# Design review: a minibinder against Janibacter tetracyclin repressor-like C-terminal group 31 domain-containing protein

Target sequence: MTTTHITAAGGSALSPRMRQIVDAGIEVVARGGLRGLTHRAVDAEAGLPPGSTSSYLRTRLALTVAVSERVMSIFDESVSGLAHRLDARPLTDEQVVGEVIELFASWLRRPALLLTRQELAAEANRHPEVARVVCPARDATEELIAAMLERLGAPEPEVRARAVLAAGEGVLSAAMSYPEDIRGDYARTVMRTIVEAFATTERSLRAV

Starting minibinder, 73 residues: MDVDKVFKELKKKYPEEAVEFMRELHKEFDPDDDELFEENYETYEDFLKFKGYSEKTIQELLEIIRALYEAKK

Predicted complex (target, then binder):
Amino acid sequence: MTTTHITAAGGSALSPRMRQIVDAGIEVVARGGLRGLTHRAVDAEAGLPPGSTSSYLRTRLALTVAVSERVMSIFDESVSGLAHRLDARPLTDEQVVGEVIELFASWLRRPALLLTRQELAAEANRHPEVARVVCPARDATEELIAAMLERLGAPEPEVRARAVLAAGEGVLSAAMSYPEDIRGDYARTVMRTIVEAFATTERSLRAV
Amino acid sequence: MDVDKVFKELKKKYPEEAVEFMRELHKEFDPDDDELFEENYETYEDFLKFKGYSEKTIQELLEIIRALYEAKK
Repeated sequence: MTTTHITAAGGSALSPRMRQIVDAGIEVVARGGLRGLTHRAVDAEAGLPPGSTSSYLRTRLALTVAVSERVMSIFDESVSGLAHRLDARPLTDEQVVGEVIELFASWLRRPALLLTRQELAAEANRHPEVARVVCPARDATEELIAAMLERLGAPEPEVRARAVLAAGEGVLSAAMSYPEDIRGDYARTVMRTIVEAFATTERSLRAV
Repeated sequence: MDVDKVFKELKKKYPEEAVEFMRELHKEFDPDDDELFEENYETYEDFLKFKGYSEKTIQELLEIIRALYEAKK
């Protein structure tokens, strides 16, 4: 067996062939949207014979769900990595804010992944199977932001985290309209403004 | 006609994996979306060739999946 003694979590990890297929699916979606996500397009992108993808993922829905799972797991890994770093060492408030801003900016370094995530978010509104994959991953990101805001003494950290995440998704969408060499600086600047506003505003969002 | 009965009879004549794949694609048929069907048809054809079934078997199965789609319209 060529496996390197992967843990139980590794037992749920994608086989090399399945990983190849779903990673190709991300590139296909990034170029042509979900409408372009077909078995033939994935086989071509992966350099596999026609029929290869359908041997693993028979239907277009199964293919879409598998791509969704791969995309969201990659985002989950970045969120979990940050959560672990925040737990593992004492950081100043300024360092915690900087880490959260950099999390968002880091996603711009994977534009195919980010574009695909945006397509899948829209598809989740139309298809429950996709929603079941997409929605829990957003919850993990909200929890991380809420923990940061609570640490900073912001009131209503859960509500504010939902606002920061929603605004951050908009910032990333807007950043993709800019040349690659300025996207990161754009996102960091606007995200810092948003986070600091929610971290320092004393007015309660519950007050009408 | 009862579609489940059709697939049960097809399993008697054709490879089970090919019939099960056809059944799964049939569930996705949208009678108002011919483009989706043609994509599914191509996917199915590629699968059948990839599995190495005979040309006769492939042609017969392709004719059947198209007939099922047309019957659903």

All structures and binding outcomes described here were computed, and none was measured experimentally.

## Step 1: p.Glu42Pro

Proline replaced binder Glu42 in helix 3, which had rested against target Arg40 and formed a salt bridge with it. Modelled with the target, the variant appeared a weaker binder than the starting design, which remained the incumbent. It could not be placed reliably. Proline removed the charge and probably also strained the helix, since it cannot donate a backbone hydrogen bond.

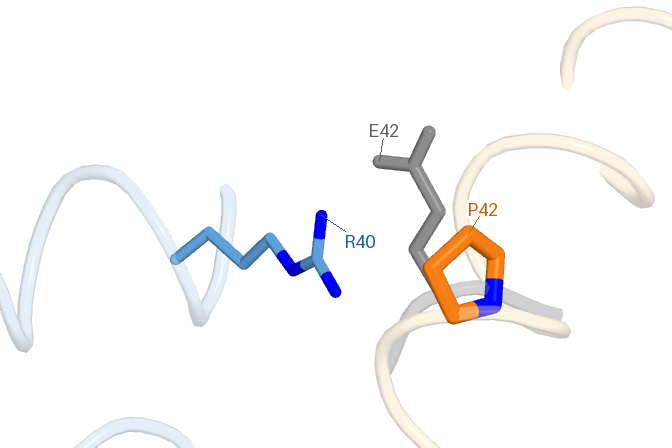
The p.Glu42Pro site, with the old side chain in gray, the new one in orange and target Arg40 in blue. These views use one predicted model apiece and draw its polar contacts as dashes; the text follows the consensus of the predictions, so the two can differ.

## Step 2: p.Glu42Tyr + p.Phe50Asn

Both mutations fell in binder helix 3, where Glu42 had paired with target Arg40 and Phe50 had covered the target loop at Pro49, Gly51 and Ser52. The variant was predicted to underperform the incumbent by a wide margin. No dependable pose emerged. Losing a salt bridge and an aromatic surface together may explain this, though their effects were not separated.

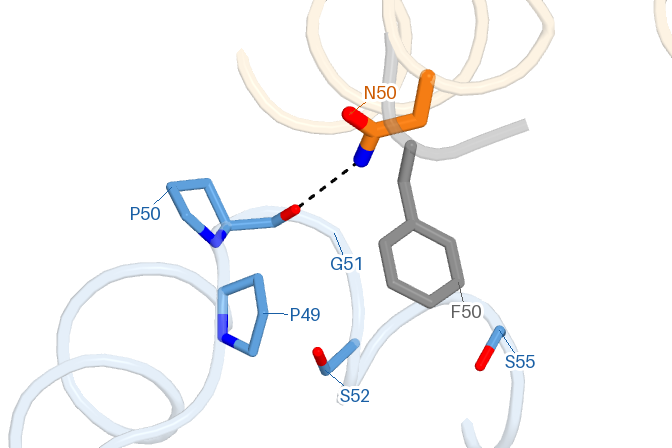
The p.Phe50Asn mutation beside target Pro49, Pro50, Gly51, Ser52 and Ser55.

## Step 3: p.Phe50Ser

Binder Phe50, whose ring lay over target Pro49, Gly51 and Ser52, became serine. This made the design bind worse in the model, and it was dropped. Ser50 only grazed target Pro50, Gly51 and Ser55, although binder Glu39 gained contact with target Thr38. Serine was probably too small to cover the loop, where glycine leaves backbone exposed for a flat ring to lie on.

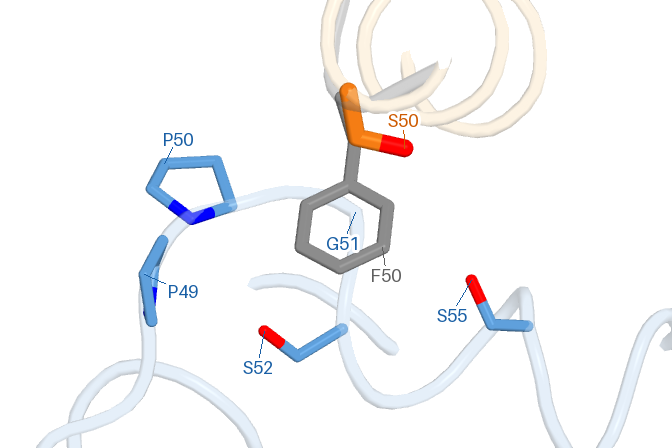
The p.Phe50Ser mutation beside target Pro49 through Ser52 and Ser55.

## Step 4: p.Glu24Asp

Binder Glu24 in helix 2, packed against target Arg58 and salt-bridged to it, was shortened to aspartate. The variant's computed binding was on par with the incumbent's, so Glu24 stayed. Asp24 kept both interactions, suggesting that the flexible arginine could accommodate either length of acid.

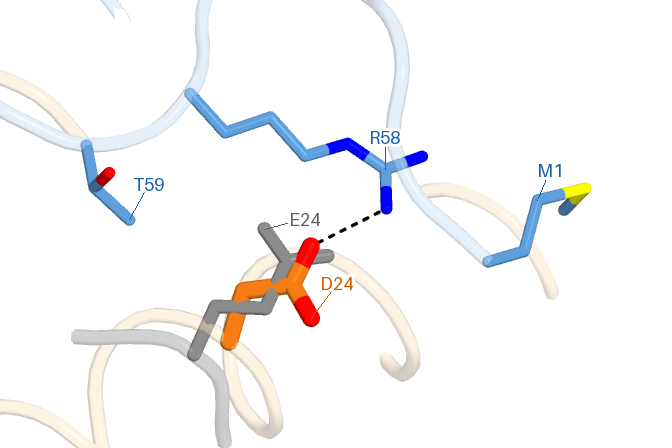
The p.Glu24Asp mutation near target Arg58 and Thr59.

## Step 5: p.Phe21His

Histidine replaced binder Phe21 in helix 2, which had leaned on target Ser54 and Arg58. In the modelled complex the variant seemed a stronger binder, and it became the incumbent. His21 retained both contacts and added a hydrogen bond to the Arg58 backbone, while binder Phe50 gained contact with target Ser55. The likely advantage was a ring that could both pack and satisfy a polar backbone group.

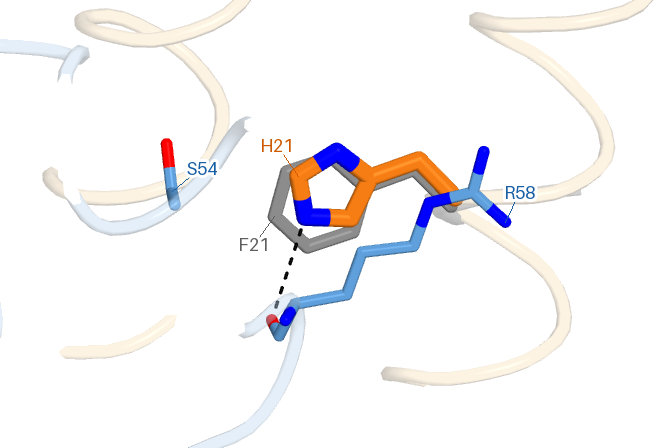
The p.Phe21His mutation with target Ser54 and Arg58.

## Step 6: p.Glu24Ser + p.Phe47Thr

This step changed binder Glu24, a salt-bridge partner of target Arg58, and binder Phe47 in helix 3, which sat against target Ser54 and Ser55. The variant was predicted to perform like the incumbent and was not adopted. Ser24 still touched Arg58 without the salt bridge, Thr47 hydrogen-bonded to Ser54, and binder His21 lost its Ser54 contact. The new bond may have offset the losses, or the lost contacts may have mattered little.

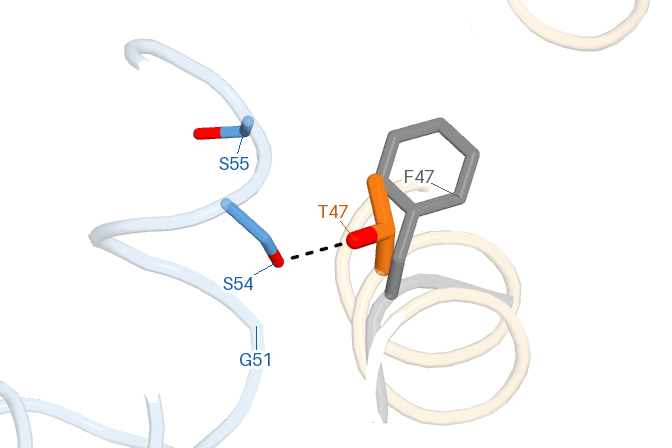
The p.Phe47Thr mutation with target Gly51, Ser54 and Ser55.

## Step 7: p.Glu17Asp + p.Glu42Ile

In the incumbent, Glu17 of helix 2 only brushed target Arg58, while Glu42 was salt-bridged to target Arg40. Replacing them with aspartate and isoleucine improved predicted binding, and both mutations were carried forward. Asp17 formed a salt bridge with Arg58, and Ile42 rested against Arg40. The shorter acid may have been better placed, and isoleucine may have suited the arginine's aliphatic stem, but neither was tested alone.

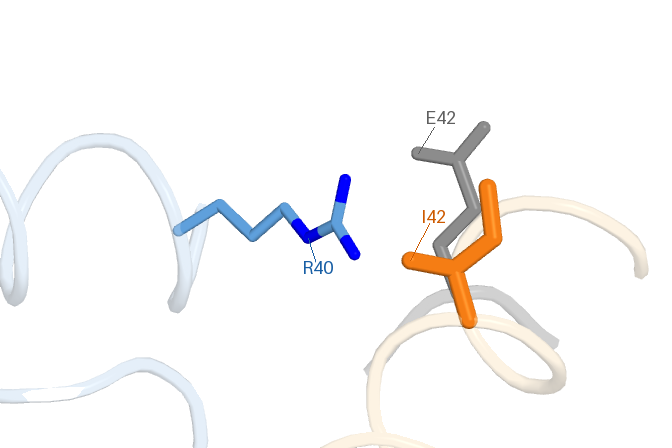
The p.Glu42Ile mutation beside target Arg40.

## Step 8: p.Val3Leu + p.His21Phe + p.Phe50Tyr

Binder Val3 in helix 1 had no persistent target contact, His21 engaged target Ser54 and Arg58, and Phe50 covered target Gly51, Ser52 and Ser55. With all three changed, the variant was computed to perform far worse than the incumbent. Leu3 also made no lasting contact, Phe21 lacked the backbone hydrogen bond, and Tyr50 added target Pro49. Binder Leu25 lost its contact with target Thr59. Reversing step 5 probably contributed, although the contacts did not clearly explain so large a drop.

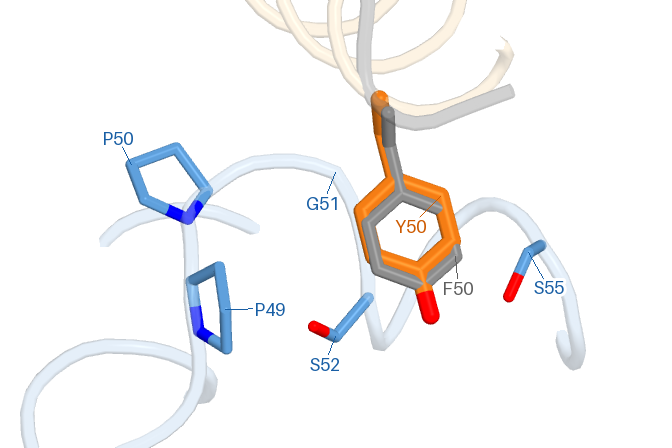
The p.Phe50Tyr mutation with target Pro49 through Ser52 and Ser55.

## Step 9: p.Asp17Glu + p.Ile42Val + p.Phe50Asn

The mutated binder residues were Asp17, paired with target Arg58; Ile42, against target Arg40; and Phe50, over target Gly51, Ser52 and Ser55. The modelled variant appeared to bind more weakly and was set aside. Glu17 scarcely reached Arg58, while Val42 still met Arg40. Asn50 touched Gly51 and hydrogen-bonded to the backbone of target Pro50. That bond apparently could not make up for the combined loss of a salt bridge and broader packing.

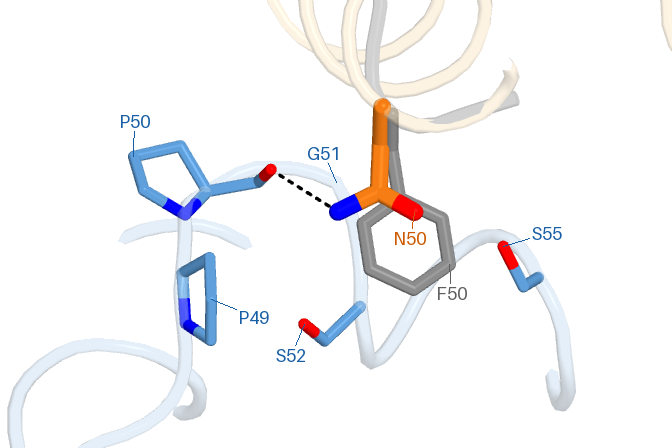
The p.Phe50Asn mutation near target Pro49 through Ser52 and Ser55.

## Step 10: p.Glu28Ala + p.Glu39Leu

Binder Glu28 in helix 2 had hydrogen-bonded to target Thr59 and the Leu61 backbone. Binder Glu39 in helix 3 had touched target Thr38 and formed a salt bridge with target Arg60. The binder bearing alanine and leucine instead was predicted to fall far short of the incumbent. Its placement was uncertain. Neither new side chain can form hydrogen bonds, so the pair probably removed polar anchoring around target residues 59 to 61.

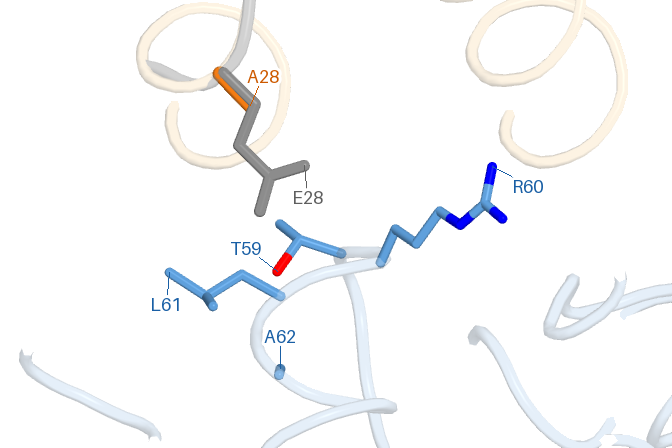
The p.Glu28Ala mutation, overlaid on the earlier design's pose, with target Thr59, Arg60, Leu61 and Ala62.

## Step 11: p.Phe47Arg

Arginine replaced binder Phe47, which had lain against target Ser54 and Ser55. The mutation worsened computed binding and was rejected. Arg47 kept both contacts and hydrogen-bonded to Ser55, but binder His21 lost contact with Ser54. That loss had also occurred without net penalty in step 6, so a likelier cause was placing a long, positive side chain at an arginine-rich site.

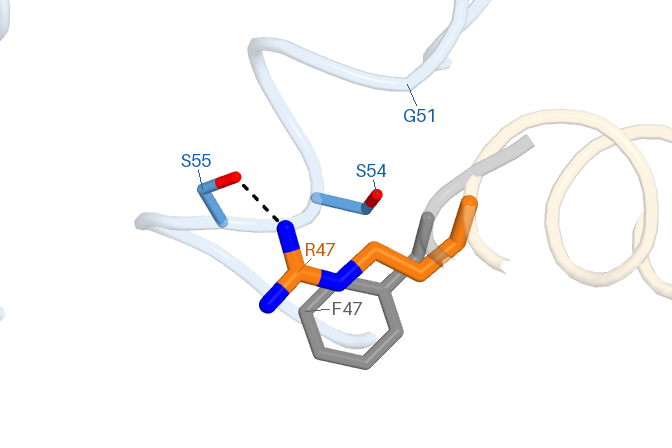
The p.Phe47Arg mutation with target Gly51, Ser54 and Ser55.

## Step 12: p.Glu39Gly + p.Asp46Glu + p.Phe47Val

Along binder helix 3, Glu39 had engaged target Thr38 and Arg60, Asp46 had paired with target Arg40 and touched Pro50, and Phe47 had met target Ser54 and Ser55. The triple variant was predicted to perform far worse than the incumbent. It gave no trustworthy pose. Glycine and valine favor helices less than the residues they replaced, and the longer acid may have fitted Arg40 poorly, but no single cause was isolated.

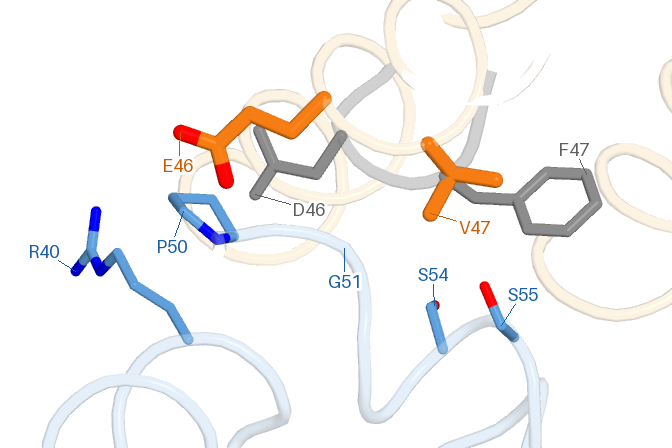
The p.Asp46Glu + p.Phe47Val mutations with target Arg40, Pro50, Gly51, Ser54 and Ser55.

## Step 13: p.Lys27Glu + p.Phe29Asp + p.Phe50Tyr

Binder Lys27 in helix 2 and Phe29 in the following loop had no consistent target contacts, whereas Phe50 covered target Gly51, Ser52 and Ser55. Modelled in complex, the variant seemed a stronger binder and became the incumbent.

Glu27 and Asp29 made no lasting contacts either, while Tyr50 extended the ring's coverage to target Pro49. Binder Glu28 lost its hydrogen bond to target Thr59 but gained packing and a backbone hydrogen bond at target Arg60, and binder Glu39 lost its salt bridge to that arginine. Extra negative charge may have complemented this basic site. Tyrosine could not be credited alone, having made the same contacts in the unsuccessful step 8.

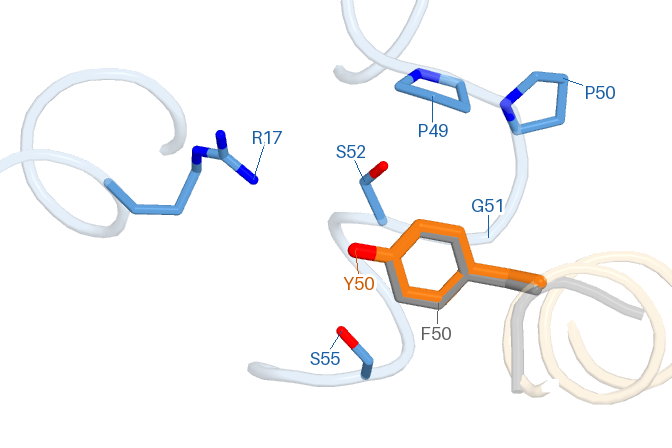
The p.Phe50Tyr mutation with target Arg17, Pro49 through Ser52 and Ser55.

## Step 14: p.Glu24Arg

Binder Glu24, still packed against target Arg58 and paired with its charge, became arginine. In the prediction, this binder greatly underperformed the incumbent. No reliable binding geometry was found. Because aspartate had been tolerated here, as had serine in a double variant, repulsion from Arg58 was a likelier explanation than the missing salt bridge alone.

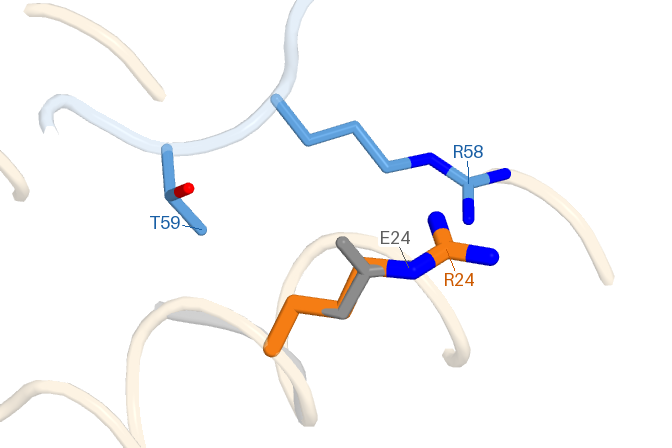
The p.Glu24Arg mutation, overlaid on the earlier design's pose, with target Arg58 and Thr59.

## Step 15: p.His21Trp + p.Leu25Gln + p.Phe47His

In binder helix 2, His21 had engaged target Ser54 and Arg58, and Leu25 had touched target Thr59. In helix 3, Phe47 had rested on target Ser54 and Ser55. Changing all three made the design bind far worse in the model, so the incumbent stood. The pose was too uncertain to assign contacts. Tryptophan may have crowded the histidine's site while the more polar replacements weakened nearby packing.

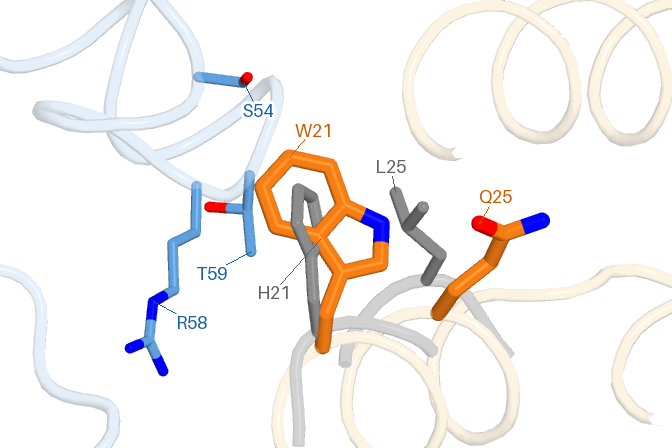
The p.His21Trp + p.Leu25Gln mutations with target Ser54, Arg58 and Thr59.

## Final design: p.Glu17Asp + p.Phe21His + p.Lys27Glu + p.Phe29Asp + p.Glu42Ile + p.Phe50Tyr

The best design combined the mutations of steps 5, 7 and 13. It was predicted to bind far better than the starting design, with a confidently modelled interface.

Final sequence: MDVDKVFKELKKKYPEDAVEHMRELHEEDDPDDDELFEENYITYEDFLKYKGYSEKTIQELLEIIRALYEAKK

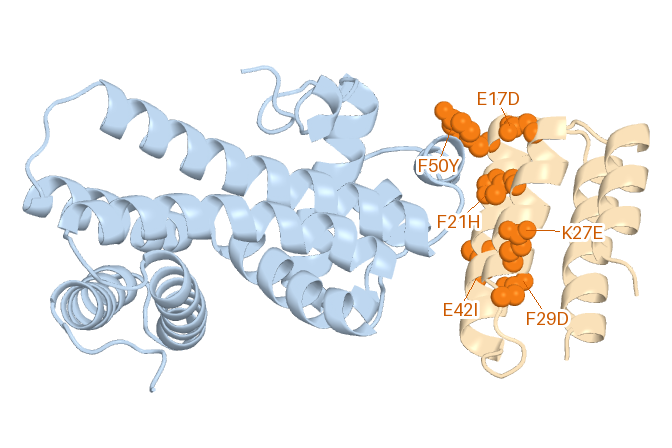
The final complex, with the target in pale blue, the binder in pale orange and side chains changed from the start as orange spheres.

The predictions favored an acidic binder engaging the target through two helices. On helix 2, they favored acids at 17 and 24 for target Arg58, and histidine at 21 to bond with its backbone, the only improvement isolated by a single mutation. Binder Leu25 packed against target Thr59, and Glu28 bonded to the backbone of target Arg60 and Leu61.

On helix 3, the preferred design met target Arg40 with hydrophobic Ile42 and acidic Asp46, while binder Glu39 and Thr43 touched target Thr38 and His39, respectively. Position 50 favored an aromatic ring over the target's Pro49 to Ser52 loop. Phenylalanine suited position 47 against target Ser54 and Ser55, with threonine a possible alternative.

The predictions disfavored arginine at binder positions 24 and 47, proline at 42 and small polar residues at 50. They also disfavored removing the acids at 28 and 39 together.